# Side-chain replacements in a minibinder against an excisionase-family protein

The surface covered by the binder consisted of an exposed strand edge and a neighbouring, largely nonpolar helix face on an excisionase-family DNA binding domain-containing protein from Geodermatophilus africanus. All structures and binding effects described here were computed, and none was measured.

Target sequence: MKHWTTRLELDARVVESDRLVEVLGDYHPEVGLTLQGRAEVVITVVGESLRQALITAMAVVSEASEAEIFAVEIMPTEEFEGRRRLERVPHLLSVSEAAVALGISPQAIRQRLDIGTIAGTKIGSTWAIPQAEVHRLKAVAPKPAADRRANDGRR

Starting 64-residue binder: SVEDLEIRLRRLPDGSVLARIEVEGLVLIKRFPPDGRSITAIAREIAEDIDAYIAEIFERAARQ

Computed backbone of the complex, before any changes:
């Protein structure tokens, strides 16, 4: 018996948080907002395989909400909880993740990494960018609409 | 029986979907073109074919 955690990003304009929590009760739902202002739903599903758990998660969330799903992430619950405990440690982003967060192209991110205007570390052939650096850059540039408390990244 | 399995799907601004499948530290990244399919439809396809994706991941690793 395995526990799988599924995290979904939904269109916040269509989501009714109280109803989602009520309908998804058996799956231990947590509902919040991402840094981009999307609704974030986290549930736990029991299943012998990721395939079974993912199908179940997509089905129950789709039944509970008509909101468009923009992202889904599924992994073993102990892996998910381990990553949560590390949130207070510097979180590293890929070039692609940083590009989404800053609203610019991955090529622009790479250019800025190359010239040093974005602080990053190259691990092998891959860049890693501290989330704090991305946050600093957002604070210097035009402010994003969902910068702080609206980002329900979890307590 | 694979314990270190995870899947991440994300809709990109151009409408495509980026899928990242990770098995025991090995990563496969696939881009699904912006053809109007929902994340739900793509996730179901990946879930139904997960053994094939896992085999592809290990086959690629064996070639290196």
């Amino acid at each position: 018996m395995k526990h799988w955690t599924t995290r979904l990003e939904l269109d916040a304009r269509v989501v009714e948080s109280d109803r989602l929590v009520e309908v998804l009760g058996d799956y231990h739902p947590e509902v919040g907002l991402t840094l981009q202002g999307r609704a974030e739903v986290v549930i736990t599903v029991v299943g012998e395989s990721l395939r079974q758990a993912l199908i179940t998660a997509m089905a129950v969330v789709s039944e509970a909400s008509e909101a468009e799903i923009f992202a889904v992430e599924i992994m073993p619950t102990e892996e998910f909880e381990g990553r949560r405990r590390l949130e207070r440690v510097p979180h590293l982003l890929s070039v692609s993740e940083a590009a989404v967060a800053l609203g610019i192209s991955p090529q622009a991110i790479r250019q800025r990494l190359d010239i040093g205007t974005i602080a990053g570390t190259k691990i092998g052939s891959t860049w890693a960018i501290p989330q704090a650096e991305v946050h600093r850059l957002k604070a210097v540039a035009p402010k994003p609409a969902a910068d702080r408390r609206a980002n329900d990244g979890r307590r | 029986s694979v314990e270190d399995l995870e899947i991440r799907l994300r809709r990109l601004p151009d409408g495509s979907v980026l899928a990242r499948i990770e098995v025991e530290g090995l990563v496969l990244i696939k881009r699904f073109p912006p053809d109007g399919r929902s994340i739900t439809a793509i996730a179901r396809e990946i879930a139904e074919d997960i053994d094939a994706y896992i085999a592809e991941i290990f086959e690629r690793a064996a070639r290196q």

The binder's first strand paired with the target's Phe70, Val72 and Ile74, while its helix lay against the target's Arg51, Leu54, Ile55 and Met58. Each mutant was made from the running best, initially this design, and compared with it.

## 1. L5I/I50T

The binder's Leu5, in the first strand, packed on target Leu50, while its helix residue Ile50 grazed target Arg51. With both replaced, the mutant was expected to be a weaker binder and was dropped. Ile5 reached target Trp4 as well as Leu50, but Thr50 made no lasting contact. Threonine's polarity and poorer helix preference may have been costly, although the replacements were not separated.

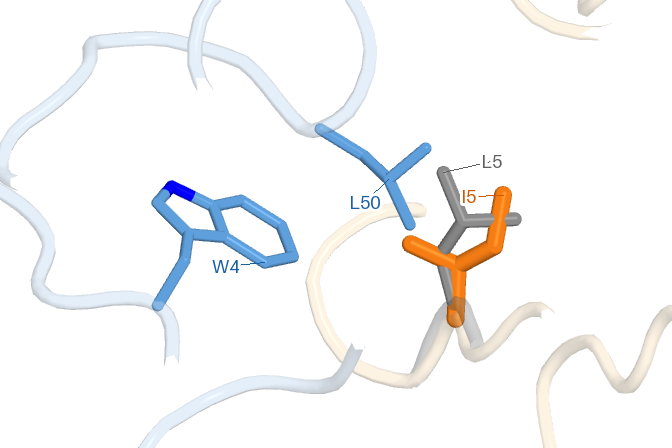
L5I beside target Trp4 and Leu50, with the old side chain gray, the new one orange and target residues blue. Here and below, any dashes link polar atoms that lie close in one sampled model; the text follows the consensus of the predictions, so the two can differ.

## 2. E3L/E6T

Binder Glu3, in a loop, brushed target Pro76. Glu6, in the first strand, packed on target Met75 and formed a salt bridge with Arg83, near the like-charged Glu79. A weaker binder was expected from this pair. The mutant could not be placed reliably on the target, leaving the cause unresolved.

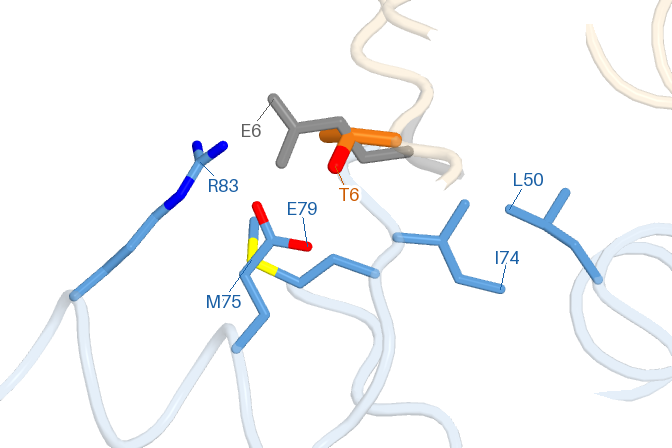
E6T with target Leu50, Ile74, Met75, Glu79 and Arg83.

## 3. E6F/I7K

Here Glu6 was replaced together with binder Ile7, which packed on target Leu50 and hydrogen-bonded through its backbone to Ile74. The result was expected to be a far weaker binder, and its position on the target was uncertain. Lysine plausibly put a charge into a nonpolar site, though Phe6 may also have contributed.

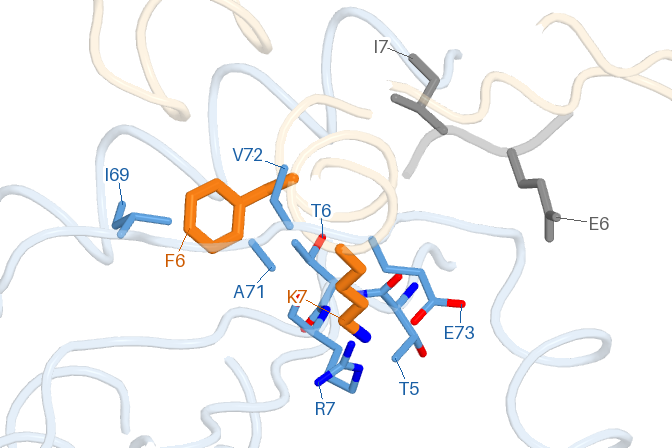
E6F/I7K laid onto the earlier design's pose, with target Thr5, Thr6, Arg7, Ile69, Ala71, Val72 and Glu73.

## 4. E6S

This mutant changed only Glu6, the partner of target Met75 and Arg83. It was expected to bind about equally well, and the starting design stayed. Ser6 still touched Met75 without the salt bridge, while binder Asp4 came near target Glu79. The bridge thus appeared dispensable, making its loss an unlikely sole explanation for the previous two results.

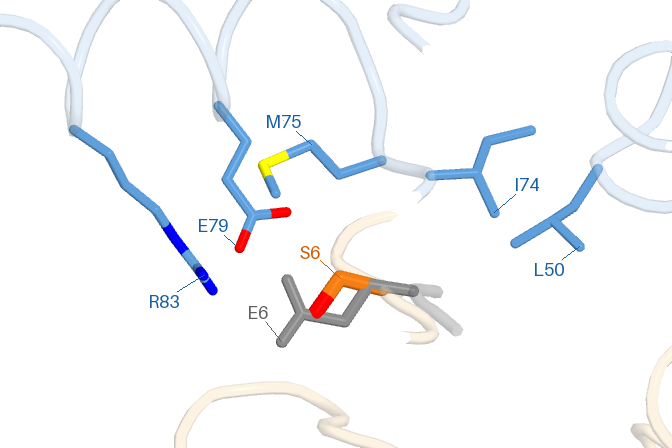
E6S with target Leu50, Ile74, Met75, Glu79 and Arg83.

## 5. I7V

Binder Ile7, resting on target Leu50 and paired with Ile74, was shortened by one carbon. The mutant was expected to be a far stronger binder and became the running best. Val7 kept both contacts. In the binder's helix, Thr40 gained a hydrogen bond to target Ser62, and Glu48 a salt bridge and hydrogen bond to Arg51, while binder Arg10 stopped packing on Ala71. A smaller side chain, still nonpolar and suited to a strand, may have let the helix settle more closely.

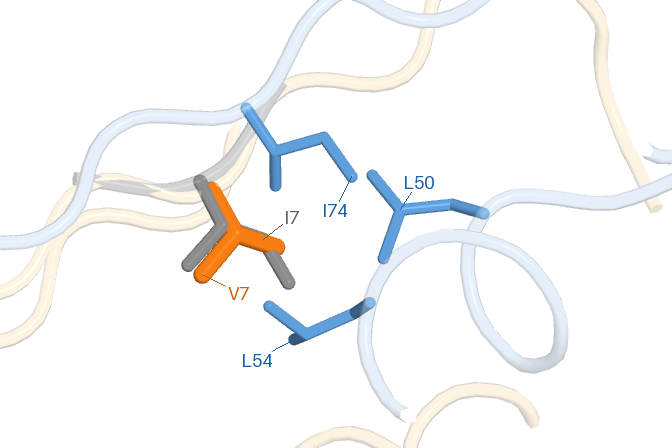
I7V with target Leu50, Leu54 and Ile74.

## 6. A47K

Ala47, in the binder's helix, packed against target Arg51, Leu54 and Ile55. Lysine there gave what was expected to be a far weaker binder, with no dependable placement. The snug site probably lacked room for a long side chain, whose positive charge would also have faced Arg51.

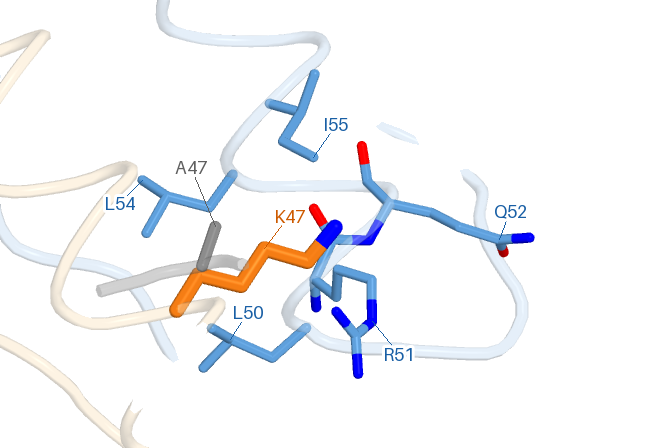
A47K laid onto the earlier design's pose, with target Leu50, Arg51, Gln52, Leu54 and Ile55.

## 7. R11A

Binder Arg11 packed on target Phe70 and shared a backbone hydrogen bond with it. Predicted binding hardly moved with alanine, which was not retained. Ala11 preserved both contacts, suggesting that the backbone mattered most. Binder Ile39 shifted from target Phe70 and Val72 to Ala71, and Thr40 lost its bond to Ser62.

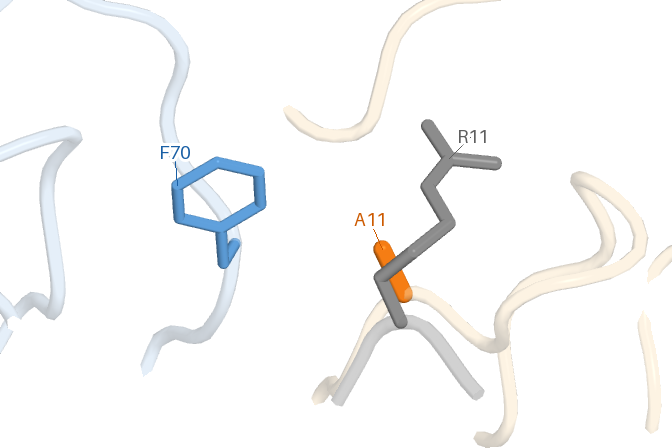
R11A with target Phe70.

## 8. L5I/R8E

In the binder's first strand, Leu5 touched target Leu50, and Arg8 packed on Glu73 near the like-charged Arg83. This mutant was expected to be a stronger binder, and both replacements joined Val7 in the running best.

Ile5 added target Trp4, while Glu8 still packed on Glu73 despite their shared charge. Binder Leu9 and Arg10 gained packing on target Val72 and Ala71, although Arg20 approached target Arg83 and Glu48 lost its salt bridge. Broader strand packing or relief of the Arg8 repulsion could have helped. Neither replacement was isolated, and L5I had also appeared in the first, weaker-scoring mutant.

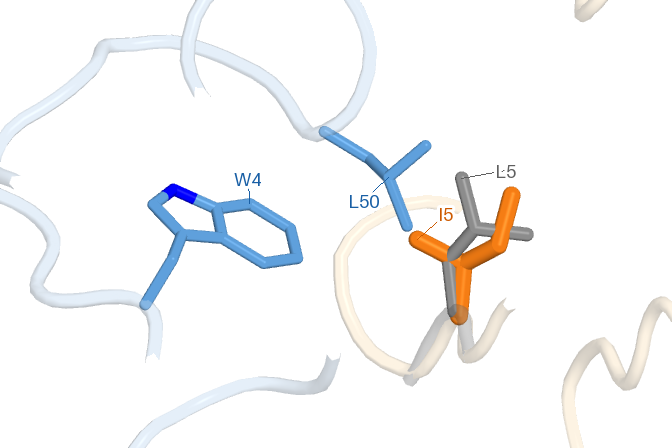
L5I with target Trp4 and Leu50, the old binder laid onto the new pose.

## 9. R10E

Binder Arg10 formed a salt bridge with target Glu9 and packed on Ala71, close to the positive Arg7 and Arg38. Reversing its charge was expected to yield a weaker binder, so arginine stayed. Glu10 only skimmed target Phe70 and Ala71. The lost bridge and packing apparently outweighed any relief from repulsion.

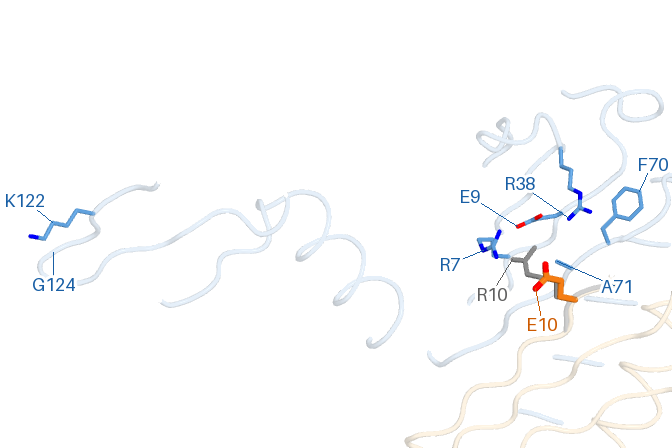
R10E with target Arg7, Glu9, Arg38, Phe70, Ala71, Lys122 and Gly124.

## 10. L9K

Leu9, in the binder's first strand, packed on target Val72 and paired with its backbone. The lysine mutant was expected to be a far weaker binder and lacked a reliable bound arrangement. Lysine could in principle make the same backbone bond, so burying its charge was the likelier problem.

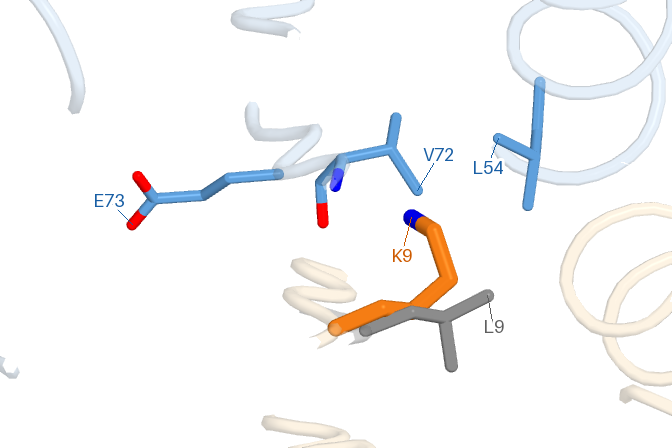
L9K laid onto the earlier design's pose, with target Leu54, Val72 and Glu73.

## 11. I5V/I39M

Binder Ile5 contacted target Trp4 and Leu50, and the helix residue Ile39 contacted target Ile69 and Phe70. The mutant was expected to be neither a stronger nor a weaker binder, and was set aside. Val5 and Met39 kept those partners, though binder Arg10 lost its packing on Ala71. Both sites seemed to accept another nonpolar shape.

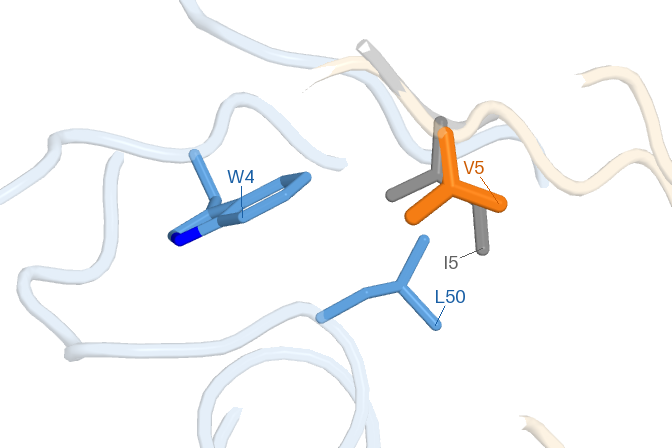
I5V with target Trp4 and Leu50.

## 12. V2P/S38T

Neither Val2 nor Ser38, both in binder loops, held a persistent target contact. Expected binding stayed about the same, as did the running best. Pro2 and Thr38 likewise remained clear of the target, which probably explained the tolerance, although binder Glu3 stopped packing on target Lys2.

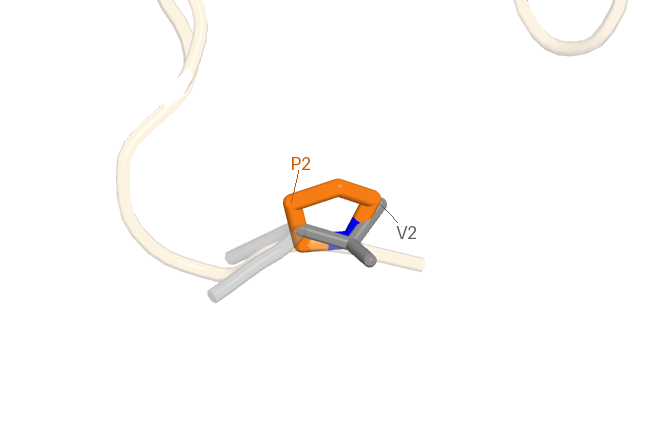
V2P, with no target residue close enough to be drawn.

## 13. T40V

Thr40, in the binder's helix, packed on target Met58. Valine was expected to make a comparable binder and was not adopted. Val40 kept that contact, while binder Leu9 lost its packing on Val72. Since valine resembles threonine in shape, the hydroxyl appeared unnecessary.

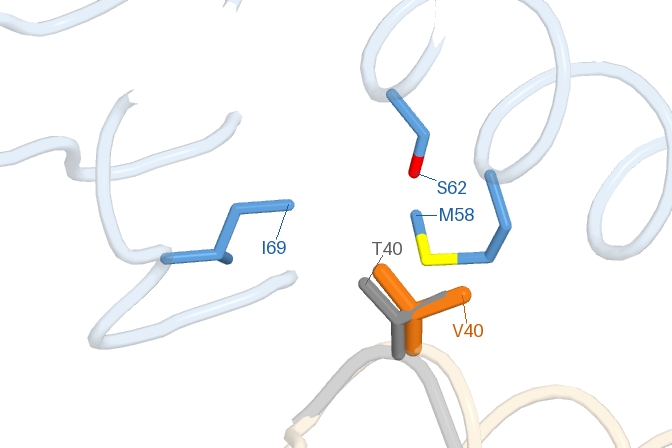
T40V with target Met58, Ser62 and Ile69.

## 14. I5V/A47G

Binder Ile5 lay on target Trp4 and Leu50, and Ala47 on Arg51, Leu54 and Ile55. Together, these replacements were expected to produce a far weaker binder. Val5 kept only Leu50 and Gly47 scarcely reached Arg51 and Leu54, although binder Val7 gained packing on Ile74. Because I5V had been tolerated alongside I39M, glycine was the likelier cause, removing a well-fitted methyl group and perhaps loosening the helix.

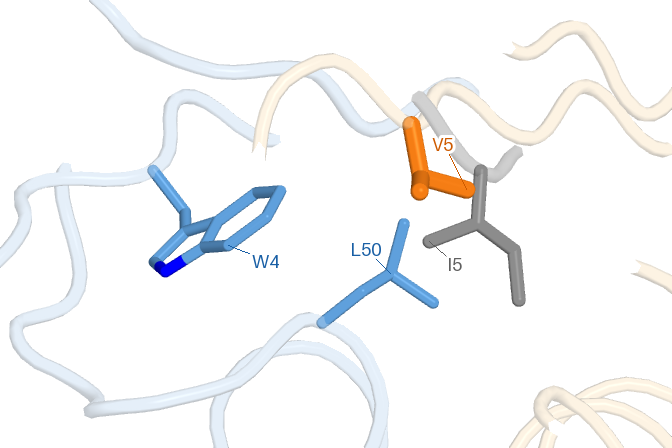
I5V with target Trp4 and Leu50.

## 15. A52G

Ala52, also in the binder's helix, had no regular target partner. No appreciable change in binding was expected, and alanine stayed. Gly52 made no steady contact either. Its tolerance suggested that the trouble at position 47 involved local packing more than helix flexibility alone.

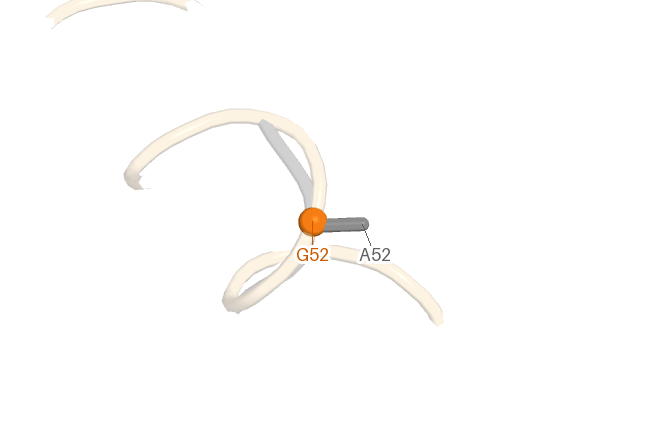
A52G, with no target residue close enough to be drawn.

## 16. I5M/V27Q

Binder Ile5 packed on target Trp4 and Leu50, whereas Val27, in the third strand, had no lasting target contact. The mutant was expected to be an equivalent binder and was not kept. Met5 touched only Leu50, Gln27 stayed off the interface, and binder Ile50 lost its packing on target Leu50. The Trp4 contact therefore seemed inessential.

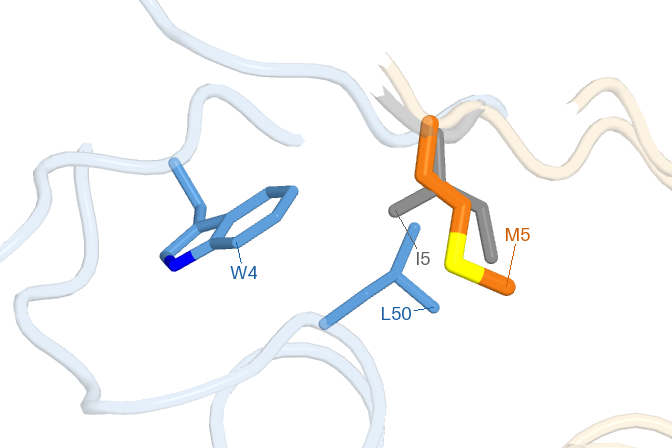
I5M with target Trp4 and Leu50.

## The final design and the target's preferences

The best design overall carried L5I/I7V/R8E. It had a confidently modelled interface and was expected to be a far stronger binder than the starting design.

Final sequence: SVEDIEVELRRLPDGSVLARIEVEGLVLIKRFPPDGRSITAIAREIAEDIDAYIAEIFERAARQ

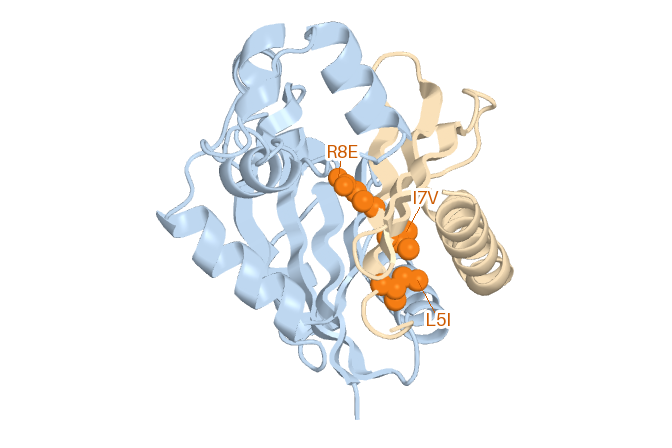
The whole final complex, with the target pale blue, the binder pale orange and side chains differing from the start as orange spheres.

The predictions favored a strand pairing binder positions 7, 9 and 11 with target Ile74, Val72 and Phe70. Its preferred side chains were a nonpolar residue at 5 against target Leu50, valine over isoleucine at 7, leucine at 9, and arginine at 10 to reach target Glu9. Glutamate at 8 was favored in combination with Ile5, while position 6 accepted serine and position 11 alanine.

In the binder's helix, the predictions favored alanine at 47, fitted against target Arg51, Leu54 and Ile55. The untested Ala43 lay on target Leu54 and Met58, and positions 39 and 40 tolerated conservative nonpolar replacements. The models argued against lysine at 9 or 47 and glutamate at 10. Less certainly, since each came with another replacement, they disfavored lysine at 7, glycine at 47 and threonine at 50.